# Tuning a nanobody against B9 domain-containing protein 1

The target, B9 domain-containing protein 1: MAAASPSVFLLMVNGQVESAQFPEYDDLYCKYCFVYGQDWAPTAGLEEGISQIASKSQDVRQALVWNFPIDVTFKSTNPYGWPQIVLSVYGPDVFGNDVVRGYGAVHVPFSPGRHKRTIPMFVPESTSTLQKFTRP

The starting nanobody, numbered sequentially along its chain: QVQLVESGGGLVQPGGRLRLSCAASGFTFGPDSMQWYRQSPGTERELVAAILVNVGMTDYGDSVKGRFTISRDNAKTTVYLEMNSLKPEDTATYYCSASDGDTQYWGRGTQVTVSS

Here is the predicted structure of the unmutated complex.
């Protein structure tokens, strides 16, 4: 058995939803939220957010750039139910209504440090990639 | 080592049903998402269904929406694809896939044939 520890530890998540590639779509925005187990609680910052609408870049990458910040701190007494970042991407259809264009999720990295994640997005009509940075 | 093992494929008549299973192992926190893809000869793989493992959010390809259902038993780390009202155009090799945010892993595939 491990020695007794302080009552809680903190997981600080600082980063951004940087960019995405959606070959068939433009003028998209991203929503993030977190999913975590019952022993976890947010203590600071925002556990959800909605980005501005982005248009494709003019270069060969044609990336949708948001650089939308994520700053949130969680507390827990154990690692079970480790927080997961859930992303959804939206944009207009041919009638101008917002529809979902992709979903993705990734666990917050377990090790401290700078991390860059390319998150597969799943929706049958597209392939998409999102990037996120986290800090220790 | 991450492994994905599919089962449940076979031959079925049009209008029939099948249930595919995919058992996942080797993930530290479990996969972030799991998916079913299919591929017919001469075509690219297409996404059939997807699930965000912990939230249970699902999505489907237009051609299968209303007929197929993806689900997961978290206790067993197994994903299912319930296929109802099967059509000849559903004939394909079905692949299980899972993601941990950095890498997408693939099973070996299971054949589904819908034919009279």
């Amino acid at each position: 058995m491990a020695a007794a520890s302080p009552s809680v530890f903190l997981l600080m998540v600082n980063g951004q939803v940087e960019s995405a590639q959606f070959p068939e779509y433009d003028d998209l925005y991203c929503k993030y939220c977190f999913v975590y187990g019952q022993d976890w609680a947010p203590t600071a910052g925002l556990e959800e957010g909605i980005s501005q609408i982005a248009s494709k870049s003019q270069d060969v990458r044609q990336a949708l750039v948001w650089n939308f910040p994520i700053d949130v701190t969680f507390k827990s007494t154990n690692p079970y139910g480790w927080p997961q970042i859930v992303l959804s991407v939206y944009g207009p259809d041919v009638f101008g209504n917002d529809v979902v264009r992709g979903y993705g999720a990734v666990h917050v990295p377990f090790s401290p440090g700078r991390h860059k994640r390319t998150i597969p997005m799943f929706v049958p009509e597209s392939t998409s990639t999102l990037q996120k940075f986290t800090r220790p | 080592q991450v492994q994905l093992v599919e089962s449940g494929g076979g031959l079925v008549q049009p209008g029939g049903r099948l249930r595919l299973s995919c058992a996942a192992s080797g993930f530290t926190f479990g996969p972030d998402s799991m998916q079913w893809y299919r591929q017919s000869p001469g075509t690219e793989r297409e996404l059939v269904a997807a699930i965000l493992v912990n939230v249970g959010m699902t999505d489907y390809g237009d051609s299968v929406k209303g007929r197929f259902t993806i689900s997961r038993d978290n206790a067993k780390t197994t994903v299912y694809l319930e296929m109802n009202s099967l059509k000849p155009e559903d004939t394909a090799t079905y692949y299980c896939s899972a993601s941990d945010g950095d890498t997408q892993y693939w099973g070996r595939g299971t054949q589904v044939t819908v034919s009279s």

All structures and binding effects here are computed predictions, not laboratory measurements.

## The CDR2 and CDR3 loops

Problem: Is the nanobody mutant N54Y/S99V predicted to improve on its parent, the starting design?

Solution: No, they are roughly equal, so the parent stays. In CDR2, N54 hydrogen-bonds to target Q84, while S99 in CDR3 only grazes target P120. The mutant cannot be placed reliably, so its contacts cannot explain the tie.

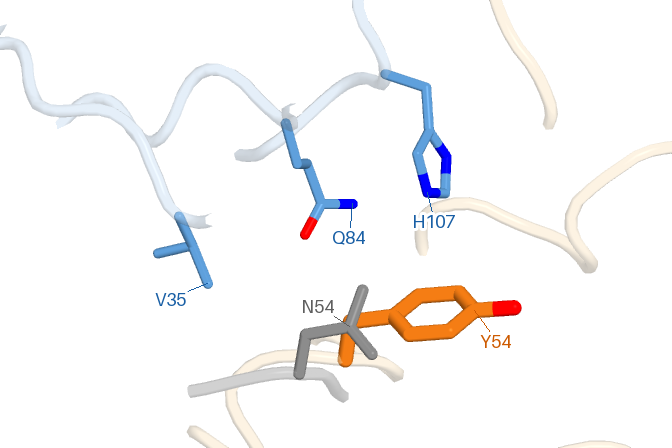
N54Y near target V35, Q84 and H107, with the old side chain gray, the new one orange and target residues blue. Each close-up shows one of several predicted models, with close polar atoms joined by dashes; the text goes by what most predictions agree on, which may be fewer bonds.

## CDR1 and the loop contacts

Problem: Suppose we swap in F29D. Is that a predicted upgrade for binding?

Solution: No, a downgrade. F29 in CDR1 rests against the rings of target W82, H107 and F110. The mutant's pose is uncertain, but a short, charged aspartate probably suits this aromatic patch poorly.

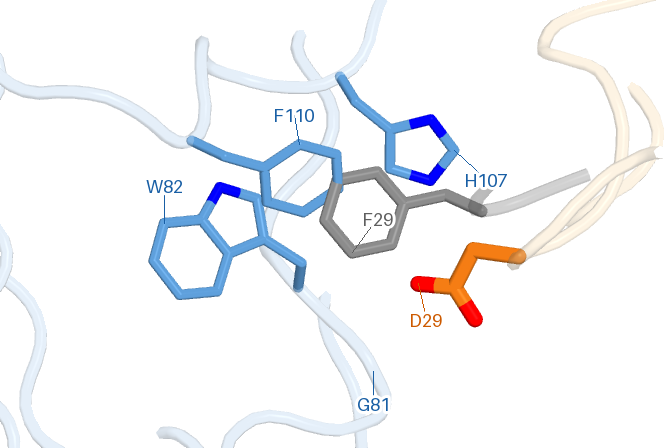
F29D beside target G81, W82, H107 and F110.

Problem: What does F29L/D102E do to predicted binding?

Solution: It strengthens it, and this mutant becomes the parent. L29 keeps the aromatic neighbours of F29, and its backbone gains a hydrogen bond to target H107. In CDR3, the longer E102 preserves the salt bridge to target R117. The pose shifts, and binder T28 now meets target F110. Neither mutation can take the credit alone.

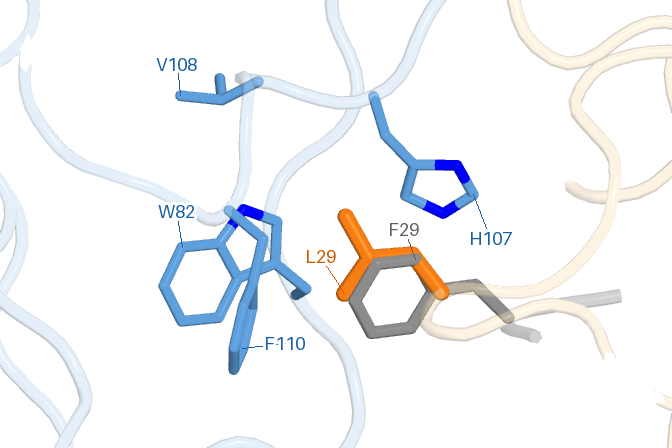
F29L with target W82, H107, V108 and F110.

## From CDR2 to the target's strands

Problem: Does T58R leave predicted binding increased, decreased or unchanged?

Solution: Increased, so R58 is carried forward. Neither side chain makes a lasting target contact in this comparison, but neighbouring D59 gains one with target V123. The benefit may be indirect, through how CDR2 sits.

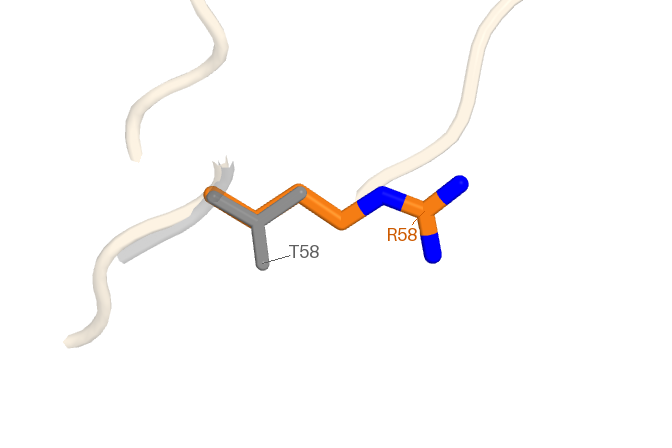
T58R, with no target residue near enough to draw.

Problem: How does L29M/A50G alter predicted recognition of the target?

Solution: Recognition worsens sharply, and no dependable pose emerges. In the parent, L29 occupies the aromatic patch and A50 in CDR2 touches target F122. Methionine is more flexible than leucine, and glycine removes a methyl group while loosening the backbone. Either or both could be responsible.

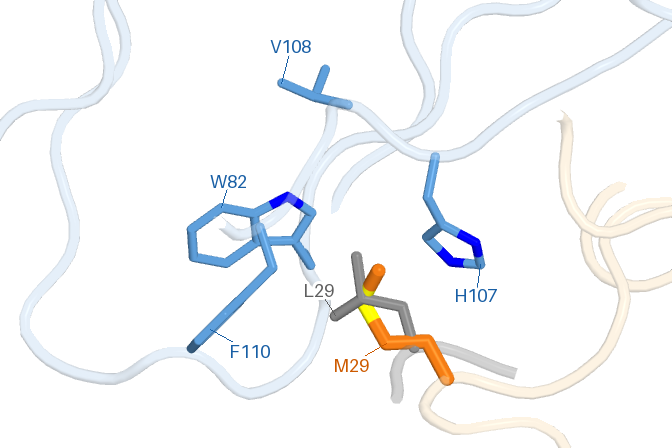
L29M among target W82, H107, V108 and F110.

Problem: Is D32S expected to be an improvement on the parent?

Solution: No, it is a large step backward. D32 in CDR1 hydrogen-bonds to target Q84 and H107, including the H107 backbone, and lies against A105 and V106. The mutant has no trustworthy pose. Serine probably lacks the reach and acceptor atoms to replace the carboxylate.

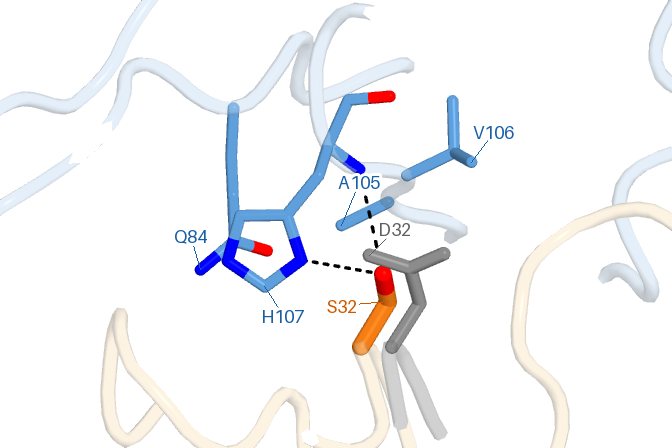
D32S facing target Q84, A105, V106 and H107.

Problem: Would swapping in L52H/V55W upgrade modelled binding?

Solution: No, it is a severe downgrade, with the pose left unresolved. In CDR2, L52 covers target Y103, G104, A105 and F122, while V55 touches target V35. Histidine may be too polar for that surface, or tryptophan too bulky, but the pair does not tell us which.

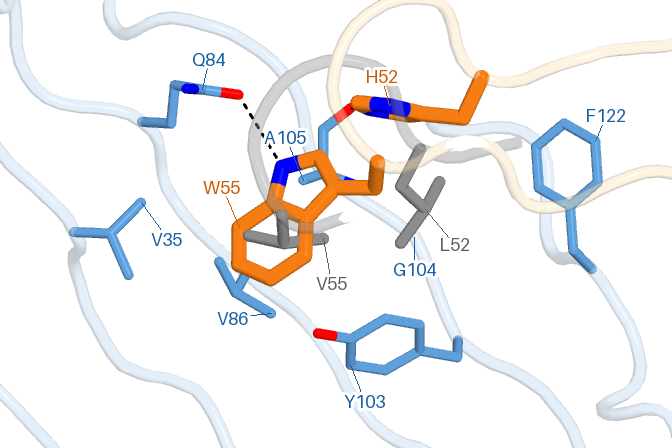
L52H/V55W with target V35, Q84, V86, Y103, G104, A105 and F122.

Problem: What is D59S predicted to do to binding?

Solution: It strengthens binding, and S59 joins the parent. D59 in CDR2 touches target F122 and V123 and hydrogen-bonds to the V123 backbone. Serine gives up the packing against V123 but retains that bond and the F122 contact. A small, neutral hydrogen-bonding group may sit more comfortably than a charge beside these nonpolar residues.

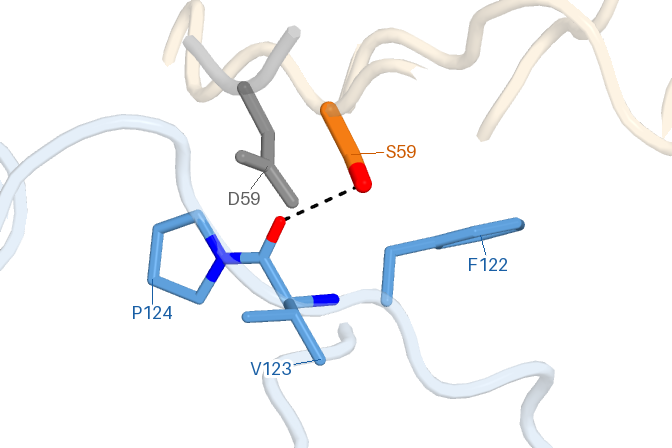
D59S alongside target F122, V123 and P124.

## CDR3 beside target T118

Problem: With G101P, is computed binding increased, decreased or unchanged?

Solution: Greatly decreased. G101 forms a backbone-to-backbone hydrogen bond with target T118. Proline loses it and leans on target V106 and R117 instead. Binder S99 also loses its packing with target P120, as does E102 with R117. The loop may need a shape that glycine adopts more easily.

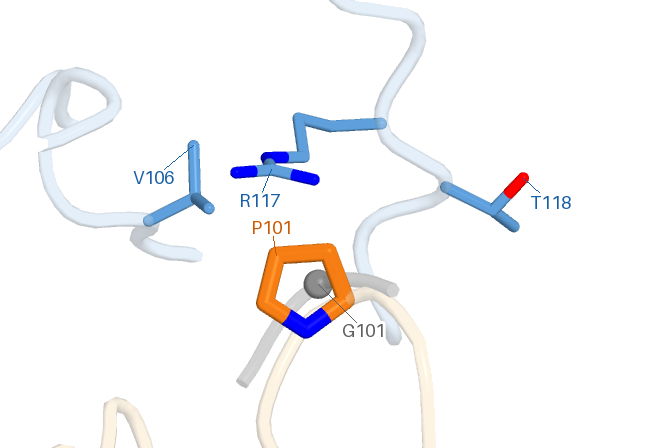
G101P near target V106, R117 and T118.

## Along CDR2

Problem: How does N54T change modelled recognition?

Solution: Recognition is essentially unchanged, and the parent stays. Here N54 touches target Q84 and hydrogen-bonds to H107, whereas threonine only brushes V35, Q84 and H107. The salt bridge from binder E102 to target R117 disappears too. Neither bond seems essential in this mutant.

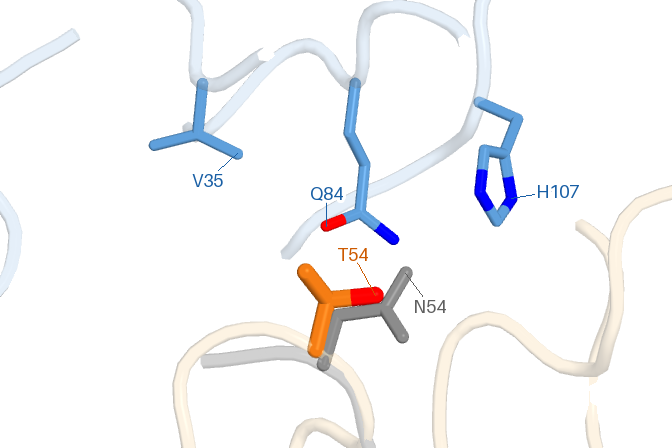
N54T near target V35, Q84 and H107.

Problem: Is S59Y predicted to beat the parent?

Solution: No, it is a step backward. Tyrosine spreads over target F122, V123 and P124, but the serine's hydrogen bond to the V123 backbone is gone. Aspartate also made that bond, which suggests it is worth more here than extra packing.

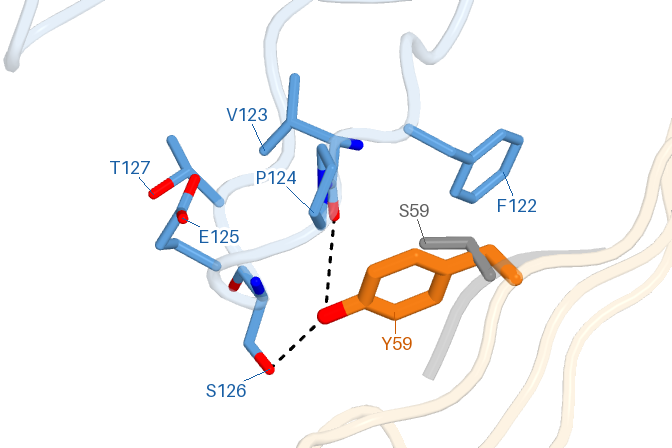
S59Y beside target F122, V123, P124, E125, S126 and T127.

Problem: Suppose we try N54Y/G56F. Should we expect an upgrade for binding?

Solution: No, more of a wash, so neither mutation is kept. Y54 lies against target Q84 and H107 without the asparagine's hydrogen bond. G56 has no persistent target contact, and F56 only skims target T129 and K132. The added rings appear to find little to grip.

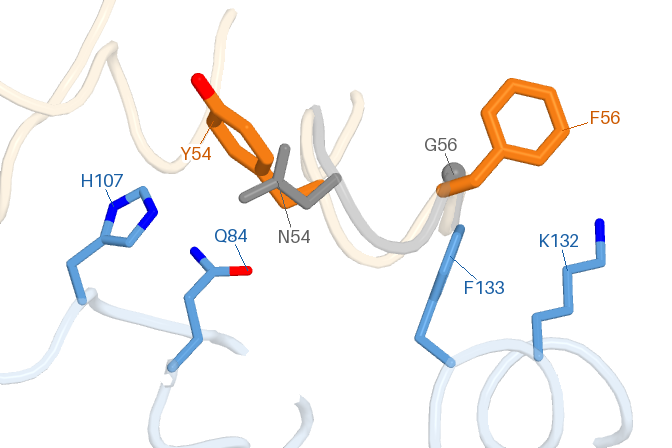
N54Y/G56F with target Q84, H107, K132 and F133.

## CDR3 along target R117 to P120

Problem: What does G101M do to binding in the prediction?

Solution: It weakens it greatly. Methionine reaches target P109, F110 and R117, but the backbone bond to T118 is lost, as is the contact between binder S99 and target P120. Unlike proline, methionine keeps its backbone NH, so the shared problem may be having a side chain here at all.

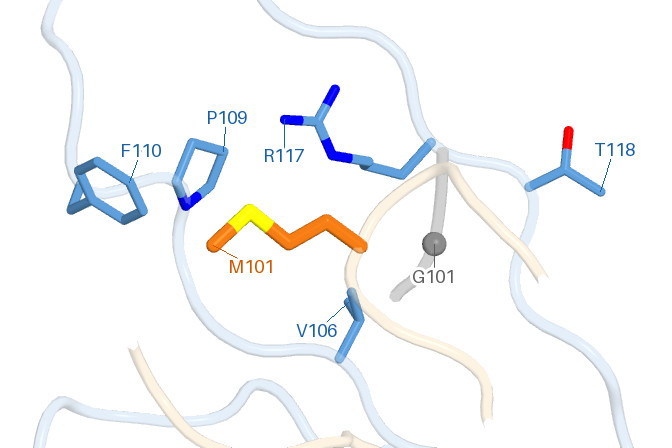
G101M among target V106, P109, F110, R117 and T118.

Problem: Would you class predicted binding for S99I as increased, decreased or unchanged?

Solution: Decreased. Like serine, isoleucine touches target P120. Binder L52 gains contact with target A105, and E102 now meets T118 and hydrogen-bonds to its backbone. However, the G101 bond to T118 and the E102 salt bridge to R117 both vanish. Isoleucine's bulk may rearrange CDR3, although the smaller valine was tolerated alongside N54Y in the starting design.

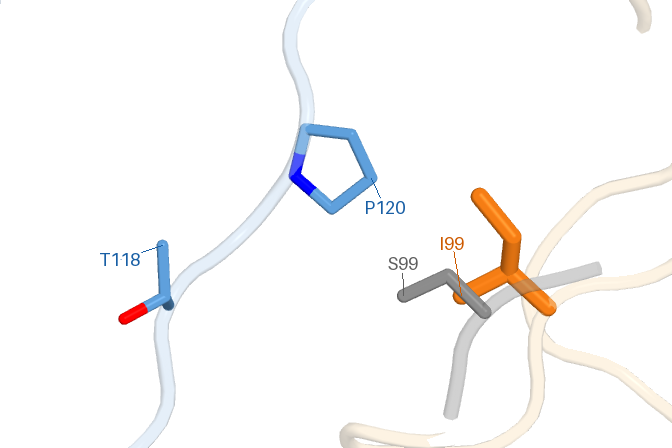
S99I next to target T118 and P120.

## CDR2 over target Y103 and F122

Problem: How does L52R affect predicted recognition?

Solution: Recognition becomes much worse, and the mutant finds no convincing pose. L52 sits against target Y103, G104 and F122, a largely nonpolar surface where a long, charged arginine is probably hard to bury. A preference for nonpolar residues would also fit the L52H/V55W result.

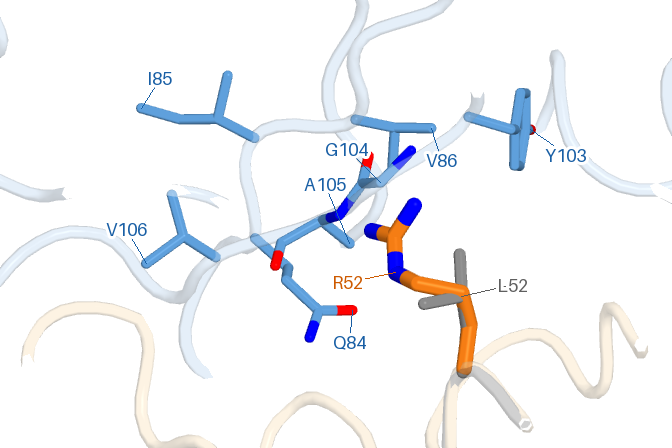
L52R overlaid on the parent's pose, with target Q84, I85, V86, Y103, G104, A105 and V106.

## What this target wants

The best design carries F29L/T58R/D59S/D102E. It is predicted to bind far better than the start, with a confidently modelled interface.

Its sequence: QVQLVESGGGLVQPGGRLRLSCAASGFTLGPDSMQWYRQSPGTERELVAAILVNVGMRSYGDSVKGRFTISRDNAKTTVYLEMNSLKPEDTATYYCSASDGETQYWGRGTQVTVSS

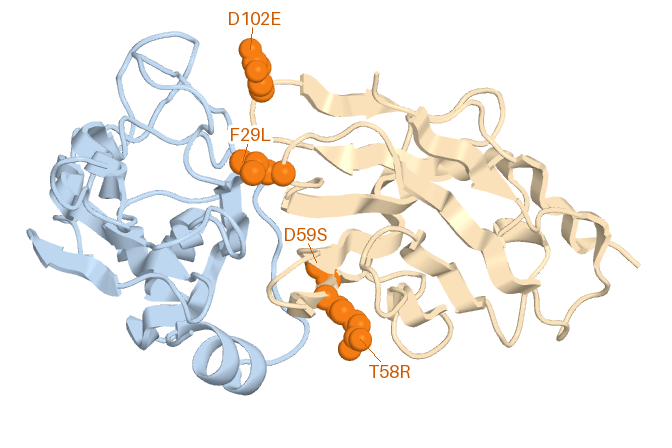
The final complex, with the target pale blue, the nanobody pale orange and the side chains that differ from the start as orange spheres.

In CDR1, the predictions favor a hydrophobic residue at 29 against target W82, H107 and F110, with leucine in the best design. They also favor keeping D32 for its hydrogen bonds to target Q84 and H107.

In CDR2, they favor nonpolar L52 over target Y103, G104 and F122, arginine at 58, and a small, neutral hydrogen-bonding residue at 59. In the final model, R58 pairs its backbone with that of target E125, and S59 bonds to the V123 backbone. Target F122 also gathers binder Q35, L47 and A50. Position 54 looks tolerant.

In CDR3, they favor a small residue at 99 by target P120 and glycine at 101 for the backbone bond to T118. An acid at 102 complements target R117, though that salt bridge appears less critical.

The changes to avoid, on these predictions, are aspartate at 29, arginine at 52, shortening D32 to serine, replacing G101, and adding bulk at 59 or 99 that costs hydrogen bonds to the target's backbone.